The target was a DUF503 domain-containing protein from Anaerolineae, possibly just one domain of it.

Target sequence: MICVLECRFILPGCSSLKEKRSQVKPLINRLQREFNLSASEIDLQDIHDQAVIGCALISPDRVFMEKVMQRVVIFIEAYWKNMQLVDYKIEFY

Starting antibody Fv (heavy chain H: and light chain L:, each numbered sequentially): VH: EVQLVESGGGLVQPGGSLRLSCAASGFTSNRYLINWVRQAPGKGLEWVGFIYIRGSMTTTEYSTSVKGRFTISRDNSKNTLYLQMNSLRAEDTAVYYCARREFPGNRHFWGQGTLVTVSS VL: DIQMTQSPSSLSASVGDRVTITCRASSSKGIFHWYQQKPGKAPKLLIYDASSLQSGVPSRFSGSGSGTDYTLTISSLQPEDFATYYCQQDHYDTYTFGQGTKLEIK

In silico complex, binder last:
Amino acid sequence: MICVLECRFILPGCSSLKEKRSQVKPLINRLQREFNLSASEIDLQDIHDQAVIGCALISPDRVFMEKVMQRVVIFIEAYWKNMQLVDYKIEFY
Amino acid sequence: EVQLVESGGGLVQPGGSLRLSCAASGFTSNRYLINWVRQAPGKGLEWVGFIYIRGSMTTTEYSTSVKGRFTISRDNSKNTLYLQMNSLRAEDTAVYYCARREFPGNRHFWGQGTLVTVSS
Amino acid sequence: DIQMTQSPSSLSASVGDRVTITCRASSSKGIFHWYQQKPGKAPKLLIYDASSLQSGVPSRFSGSGSGTDYTLTISSLQPEDFATYYCQQDHYDTYTFGQGTKLEIK
């Protein structure tokens, strides 16, 4: 079973794709390291002040995966202040 | 002017139940985290659990010492949070604080605490 | 299980002294904070995210550290700094306090 978290962000004051990537890369690296999951920018790559980041886990335990993704959301909201989380969704495949 | 006020503490027998309230006023954020933290007389701080609120969405977590016995919930008015404490034990005797962290930003607020005494 | 060990458990010092309190965690994952608590009062956040000074906290307080080892430093003690100090790790699904360090006037 696969669990996917999709997070949509605004990057206030970000005016170039170079600046956006310098803000997005550290978040992706921290999510991978902190939560042992796959993470990548999956949409809006050409928009300098928005991003969509996807996270994925594979496990037989749906409840475990949902809890990890909820912890990811709380982590972003509480500790990642230079990107504003607008919306997220958690889905299973 | 913002304020957090805990209430509902008192004397209760072992095995009993008690509901604490954390009343919030003056806050405008719909994205916040409330921790319950307790302190036994003369002892250190112990985390009890939290509720994370983002609009209508909520997520709760509990320390292993209270999981299955304590429940954090929200009033429909959205200005008051509750800590429902069941199957109380003597080691649950403490001052109970609620602590609020607002998002975005880094505003932290603590209530004054309310005393719960579990004794025969 | 996350364990947080503070050192020392208690400390006597004089006004004007430089003091250092340390905290060791069993896990390097998470965010570290430092709190001050005076008798009969709620805890007060001093340092968040290891080294960031909370608004309204005097600059004589500083935090440092990484991984599992963290330090709170008071560069020149004032009479109002005699209190109990706690480190705290925020692990996103658990919050763990150290046992506290009581700082007393000599």
């Amino acid at each position: 079973m696969i669990c996917v978290l999709e997070c949509r962000f605004i990057l206030p004051g970000c005016s170039s794709l170079k600046e956006k990537r310098s803000q997005v890369k550290p978040l992706i690296n921290r999510l991978q390291r902190e939560f042992n999951l796959s993470a990548s920018e999956i949409d809006l790559q050409d928009i300098h002040d928005q991003a969509v980041i996807g996270c994925a886990l594979i496990s037989p335990d749906r409840v475990f995966m949902e809890k990890v993704m909820q912890r990811v959301v709380i982590f972003i909201e509480a500790y990642w202040k230079n990107m504003q989380l607008v919306d997220y969704k958690i889905e299973f495949y | 002017e913002v304020q957090l006020v805990e209430s509902g503490g008192g004397l209760v027998q072992p095995g009993g139940s008690l509901r604490l309230s954390c009343a919030a006023s003056g806050f405008t954020s719909n994205r916040y985290l409330i921790n319950w933290v307790r302190q036994a007389p003369g002892k250190g701080l112990e985390w009890v659990g939290f509720i994370y609120i983002r609009g209508s969405m909520t997520t709760t977590e509990y320390s292993t010492s209270v999981k299955g016995r304590f429940t954090i919930s929200r009033d429909n008015s959205k200005n008051t949070l509750y800590l429902q404490m069941n199957s109380l034990r003597a080691e649950d005797t403490a001052v109970y604080y609620c602590a609020r962290r607002e998002f975005p930003g880094n505003r932290h607020f603590w209530g004054q605490g309310t005393l719960v005494t579990v004794s025969s | 299980d996350i364990q947080m060990t503070q050192s020392p458990s208690s400390l006597s010092a004089s006004v004007g002294d430089r003091v250092t309190i340390t905290c060791r965690a069993s896990s390097s994952k998470g965010i570290f904070h430092w709190y001050q608590q005076k008798p009969g009062k709620a805890p007060k956040l001093l340092i968040y995210d290891a080294s960031s000074l909370q608004s309204g906290v005097p600059s004589r307080f500083s935090g440092s550290g990484s991984g599992t080892d963290y330090t709170l430093t008071i560069s020149s003690l004032q009479p109002e700094d005699f209190a109990t100090y706690y480190c705290q790790q925020d692990h996103y699904d658990t919050y763990t306090f150290g046992q506290g360090t009581k700082l007393e006037i000599k």

Nothing was measured in a lab, so every structure and every effect described here is a computed prediction.

## Step 1: L:D93Y

L:D93, in CDR-L3, packed against the target's R71. As far as binding the target went, L:D93Y was predicted to be detrimental, and the starting design remained the incumbent. The variant could not be placed reliably on the target. Removing an acid beside an arginine may have hurt, though no salt bridge had been modelled there.

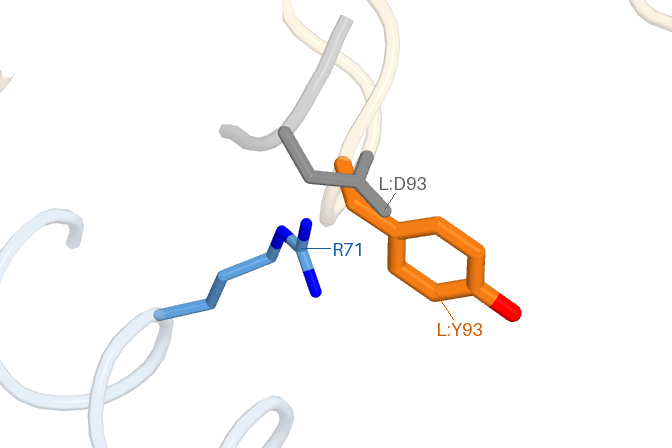
L:D93Y near R71, with the old side chain in gray, the new one in orange and target residues in blue. Each close-up shows one of several predicted models, with close polar atoms joined by dashes; a bond that most other predictions lack is treated as absent in the text.

## Step 2: H:L33S

The CDR-H1 leucine H:L33 only grazed the target's I74. Applied to this binder, H:L33S was predicted to be neutral for binding and was not kept. Serine made no lasting contact, and H:Y52 stopped packing on the target's E77. The leucine apparently contributed little.

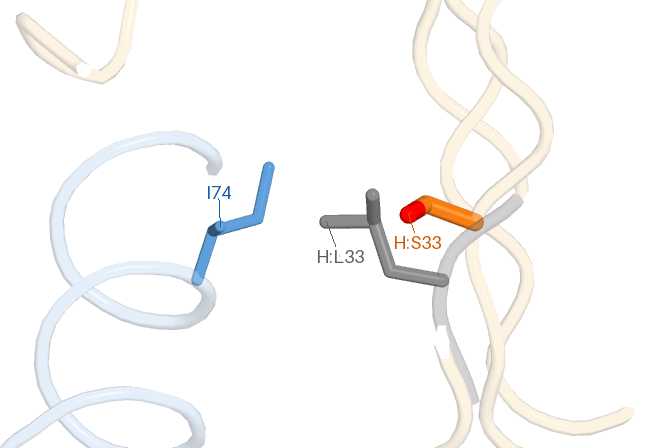
H:L33S beside the target's I74.

## Step 3: H:G105T

H:G105, in CDR-H3, brushed the target's K81. The H:G105T variant was expected to be about as able to bind, so the incumbent stayed. Threonine found no steady partner. L:Y48 gained packing on K81, while H:Y52 lost its packing on E77 and L:K29 its hydrogen bond to the target's R33 backbone. These changes may have roughly cancelled.

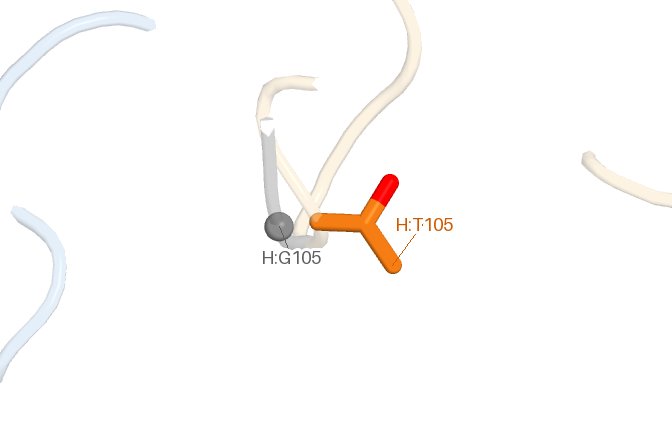
H:G105T, with no target residue close enough to draw.

## Step 4: H:R54I and L:D90L

H:R54, in CDR-H2, formed a salt bridge with the target's E77 and hydrogen bonds to the backbone of L85 and V86. L:D90, in CDR-L3, hydrogen-bonded to and packed on the target's Y79. For predicted binding, the pair was strongly detrimental and was dropped. No dependable pose emerged. Neither greasy side chain could supply those polar bonds, but the blame could not be divided between them.

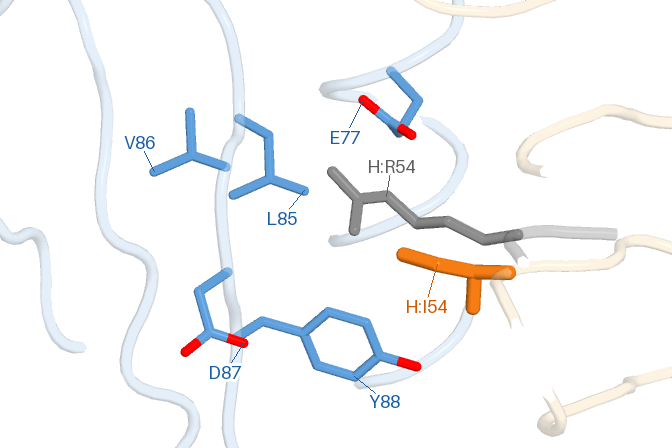
H:R54I with the target's E77 and L85 through Y88.

## Step 5: H:F50L and L:D93R

H:F50, in CDR-H2, packed on the target's I74, and L:D93 on R71. Applied together, these swaps were predicted to be very detrimental to binding and were discarded. The complex was too uncertain to read contacts from. Leucine may have covered I74 less well, or the new arginine may have been repelled by R71.

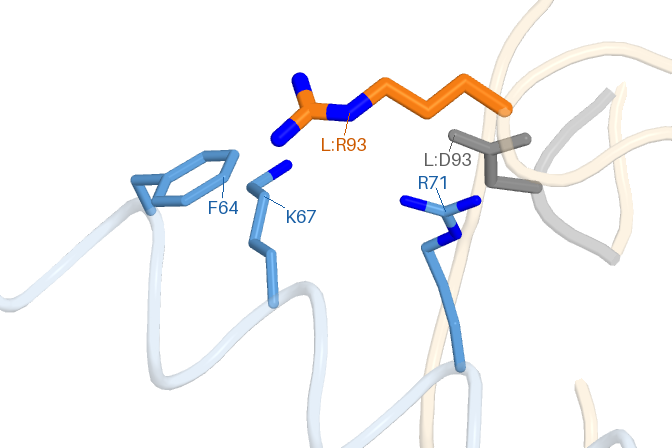
L:D93R overlaid on the earlier design's pose, near the target's F64, K67 and R71.

## Step 6: H:R54H

This swap changed only H:R54, the partner of E77 and the L85 and V86 backbone. The variant was expected to bind about as well as the incumbent and did not replace it. Histidine gave up those polar bonds and packed on the target's Y88, while L:K29 lost its bond to R33. The arginine therefore looked replaceable, perhaps because ring packing compensated.

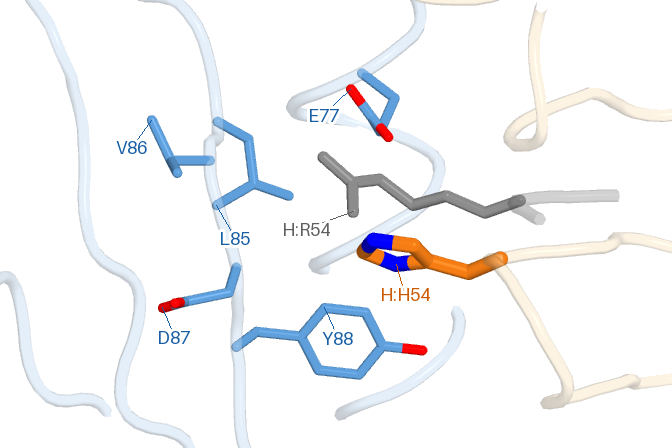
H:R54H alongside the target's E77, L85, V86, D87 and Y88.

## Step 7: H:L33F

The leucine that skimmed I74 became phenylalanine. As far as binding went, H:L33F was computed to be detrimental and was set aside. The new ring packed on I74, but H:F50 lost its own contact there. H:Y52 also lost packing on E77, and H:R101 its hydrogen bond to the target's A78 backbone. The added contact seemed to come at the expense of more useful ones.

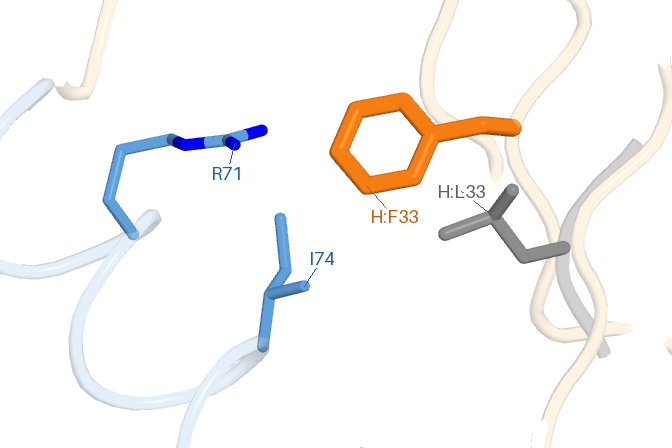
H:L33F near the target's R71 and I74.

## Step 8: H:L33S, H:Y52S and L:D93R

H:L33 grazed I74 and L:D93 packed on R71, while H:Y52, in CDR-H2, packed on I74 and E77 and hydrogen-bonded to E77. In this binder, the trio was predicted to be severely detrimental to binding and was not kept. It gave no trustworthy pose. Since H:L33S alone had been neutral, suspicion fell on the lost tyrosine, the added positive charge, or both.

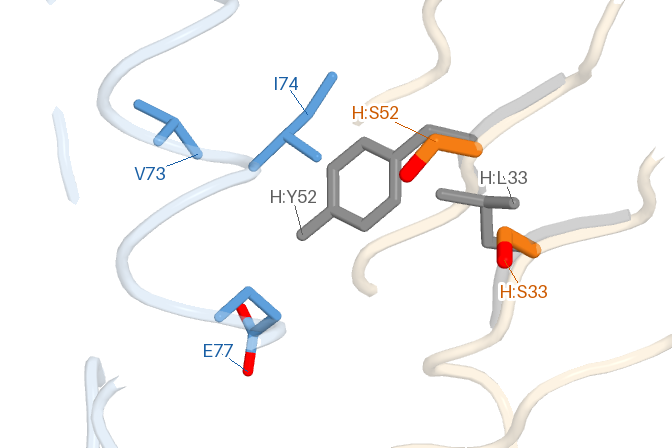
H:Y52S and H:L33S superimposed on the earlier design's pose, with the target's V73, I74 and E77.

## Step 9: H:L33W and L:D93W

Tryptophan replaced both H:L33, at the edge of I74, and L:D93, against R71. The variant was expected to be about equally able to bind, leaving the incumbent in place.

The pose shifted. H:W33 packed on the target's I74, A78 and Y79, and L:W93 on F35 and R71. H:R54, H:M57 and H:T59 gained packing too, but the hydrogen bonds from H:Y52 to E77 and H:R101 to A78 disappeared, as did H:F103's packing on E77. Gains plausibly offset losses. In this pairing at least, both sites tolerated bulk and L:D93's charge was dispensable.

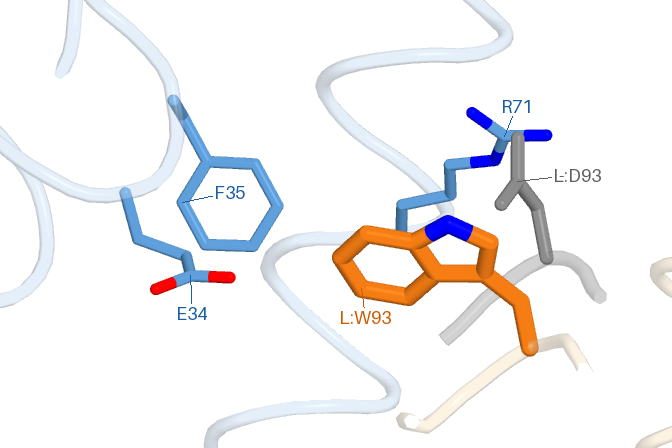
L:D93W with the target's E34, F35 and R71.

## Step 10: L:I31E

L:I31, in CDR-L1, packed on Y79. As far as binding the target went, L:I31E was predicted to be highly beneficial, and it became the incumbent.

Glutamate kept the Y79 packing and added a salt bridge to K81. The pose shifted, bringing H:R54 against L85 and H:M57 against the target's Q70 and V73, while H:R101, L:K29 and L:G30 each lost a hydrogen bond. The likely advantage was that glutamate's carbon stem could lie against the ring while its tip paired with the lysine, though the reseating may also have helped.

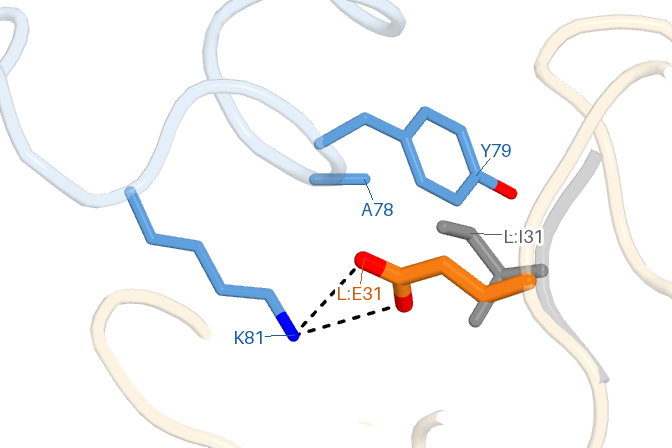
L:I31E by the target's A78, Y79 and K81, with the earlier binder overlaid on the variant's pose.

## Step 11: H:I34V, L:K29R and L:H91M

H:I34, in CDR-H1, had no steady target contact. L:K29, in CDR-L1, by now only brushed the target's R30, and L:H91, in CDR-L3, hydrogen-bonded to Y79 through its backbone. Applied to the incumbent, the set was predicted to be beneficial for binding, and all three swaps were carried forward.

L:R29 formed a salt bridge with the target's E34. L:M91 kept the backbone bond and packed on the target's F75 and Y79, a natural setting for a flexible hydrophobic side chain. H:V34 still made no steady contact, and H:R101 regained its bond to A78. The light-chain swaps offered the readiest explanation, but neither was tested alone.

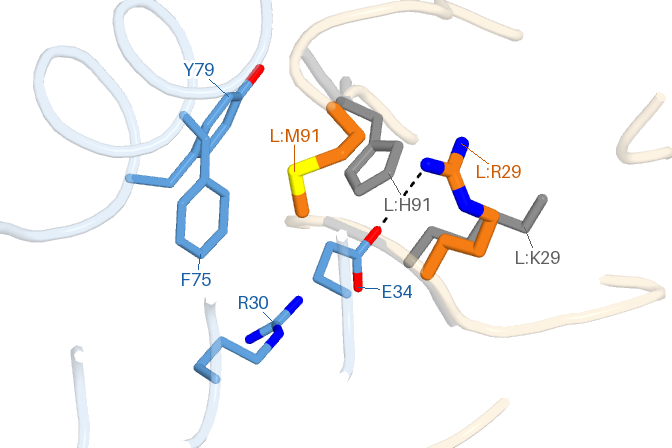
L:H91M and L:K29R with the target's R30, E34, F75 and Y79.

## Step 12: H:F50H, H:Y52G and L:D93N

H:F50 and H:Y52 sat against I74, the tyrosine also engaged E77, and L:D93 now only skimmed R71. The variant was expected to be far less able to bind and was dropped. Its placement on the target was unreliable. Making one ring polar and deleting the other probably stripped the cover from I74, although no swap was isolated.

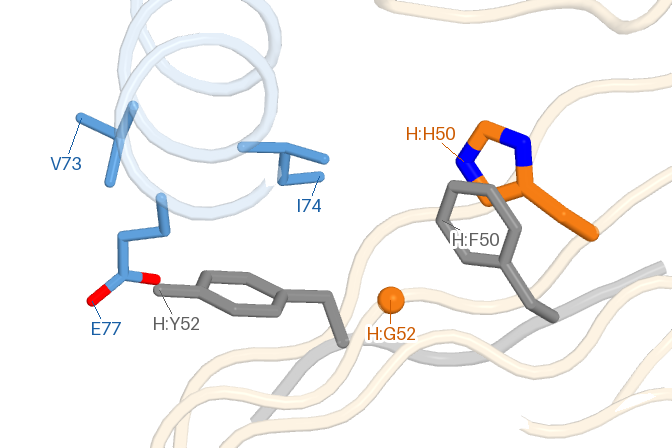
H:Y52G and H:F50H near the target's V73, I74 and E77.

## Step 13: H:L33I and H:H108Y

H:L33 still grazed I74, and H:H108, in CDR-H3, had no lasting target contact. For predicted binding, the pair was beneficial and became the incumbent. The contacts did not explain why: H:I33 touched I74 just as lightly, H:Y108 found no steady partner, and H:R31 lost a hydrogen bond to the L85 backbone. An indirect effect on loop shape was possible.

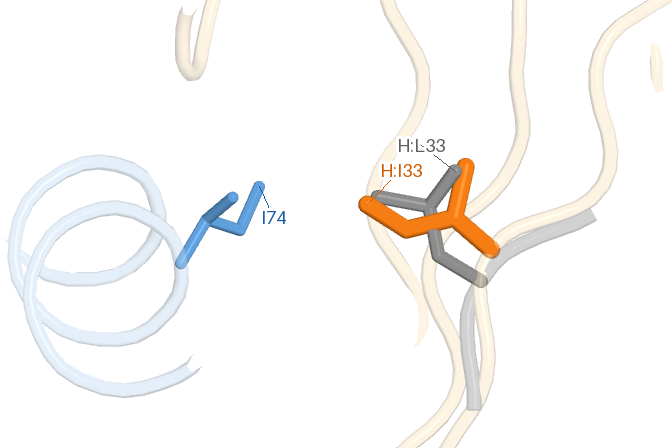
H:L33I next to the target's I74.

## Step 14: H:F50T

H:F50, still packed on I74, was swapped alone. In this binder, H:F50T was predicted to be strongly detrimental to binding and was not kept.

Threonine made no steady contact. H:R54 came off Y88 and H:M57 off Q70 and V73, and new contacts from H:R101 to Y79 and L:G30 to E34 did not compensate. The phenyl ring likely helped seat CDR-H2, consistent with the poor predictions for every variant that replaced it.

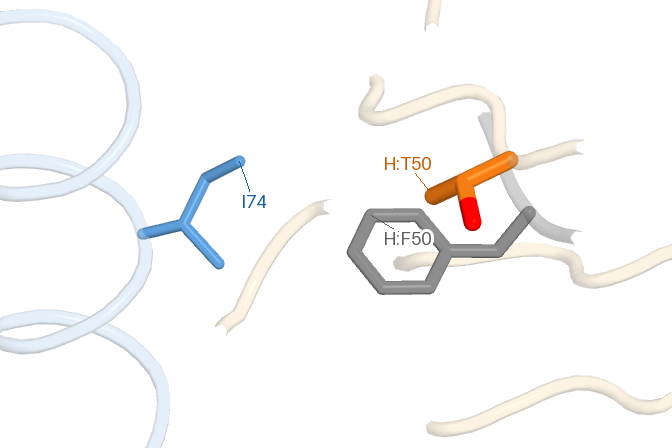
H:F50T facing the target's I74.

## Step 15: H:I33G and L:D90E

H:I33 lightly touched I74, and L:D90 hydrogen-bonded to and packed on Y79. The variant was expected to be less able to bind, so the incumbent stood.

L:E90 kept both Y79 contacts, while H:G33 had no steady partner. H:R54 gained packing on E77 and L:R29 a backbone bond to R30, but H:F50 left I74 and H:Y52 stopped packing on V73 and E77. Glycine may have loosened the support for those rings, or the longer acid may have nudged the fit.

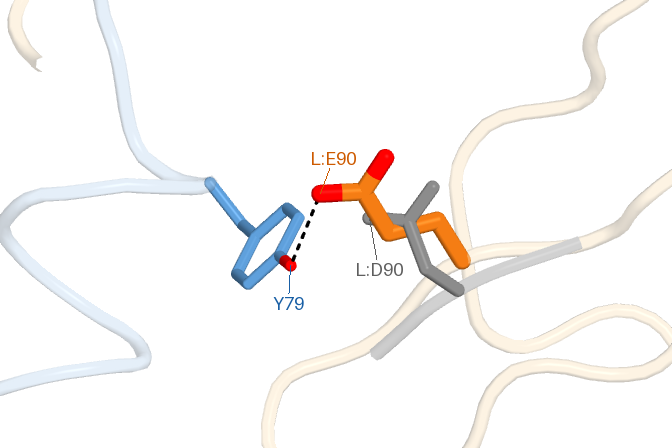
L:D90E with the target's Y79.

## What the predictions favored

The best design was the incumbent from step 13, carrying H:L33I, H:I34V, H:H108Y, L:K29R, L:I31E and L:H91M. It had a confidently modelled interface and was predicted to bind far better than the start.

Final sequence: VH: EVQLVESGGGLVQPGGSLRLSCAASGFTSNRYIVNWVRQAPGKGLEWVGFIYIRGSMTTTEYSTSVKGRFTISRDNSKNTLYLQMNSLRAEDTAVYYCARREFPGNRYFWGQGTLVTVSS VL: DIQMTQSPSSLSASVGDRVTITCRASSSRGEFHWYQQKPGKAPKLLIYDASSLQSGVPSRFSGSGSGTDYTLTISSLQPEDFATYYCQQDMYDTYTFGQGTKLEIK

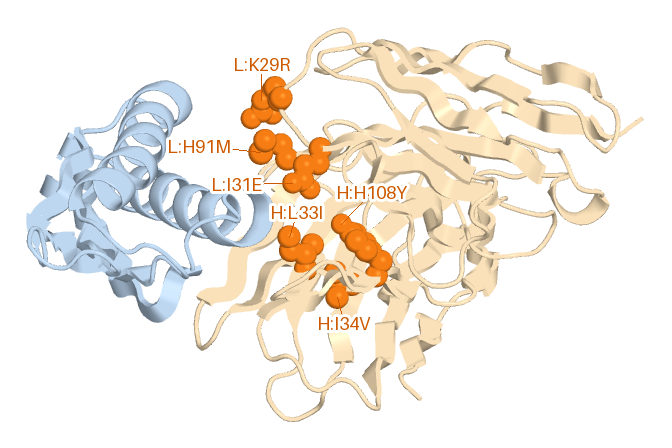
The final complex, with the target in pale blue, the binder in pale orange and side chains that differ from the start as orange spheres.

The predictions favored hydrophobic cover for the target's helical V73, I74, F75 and Y79. That meant aromatics at H:50 and H:52, with the phenylalanine best supported, along with H:M57, L:M91 and L:Y92, which also covered F35.

Around that patch they favored complementary charge. The clearest gain was an acid at L:31 reaching K81, which L:D49 also paired with in the final model. L:R29 met E34, H:R31 and H:R54 met E77, and H:E61 met K67 and R71, although histidine could stand in at H:54. L:D90 supplied a hydrogen bond to Y79.

The changes to avoid were shrinking or displacing the rings over I74, phenylalanine alone at H:33 and tyrosine alone at L:93. Arginine at L:93 and leucine at L:90 were also suspect, though seen only in combinations. Extra bulk earned no predicted benefit when it cost the contacts already holding the target.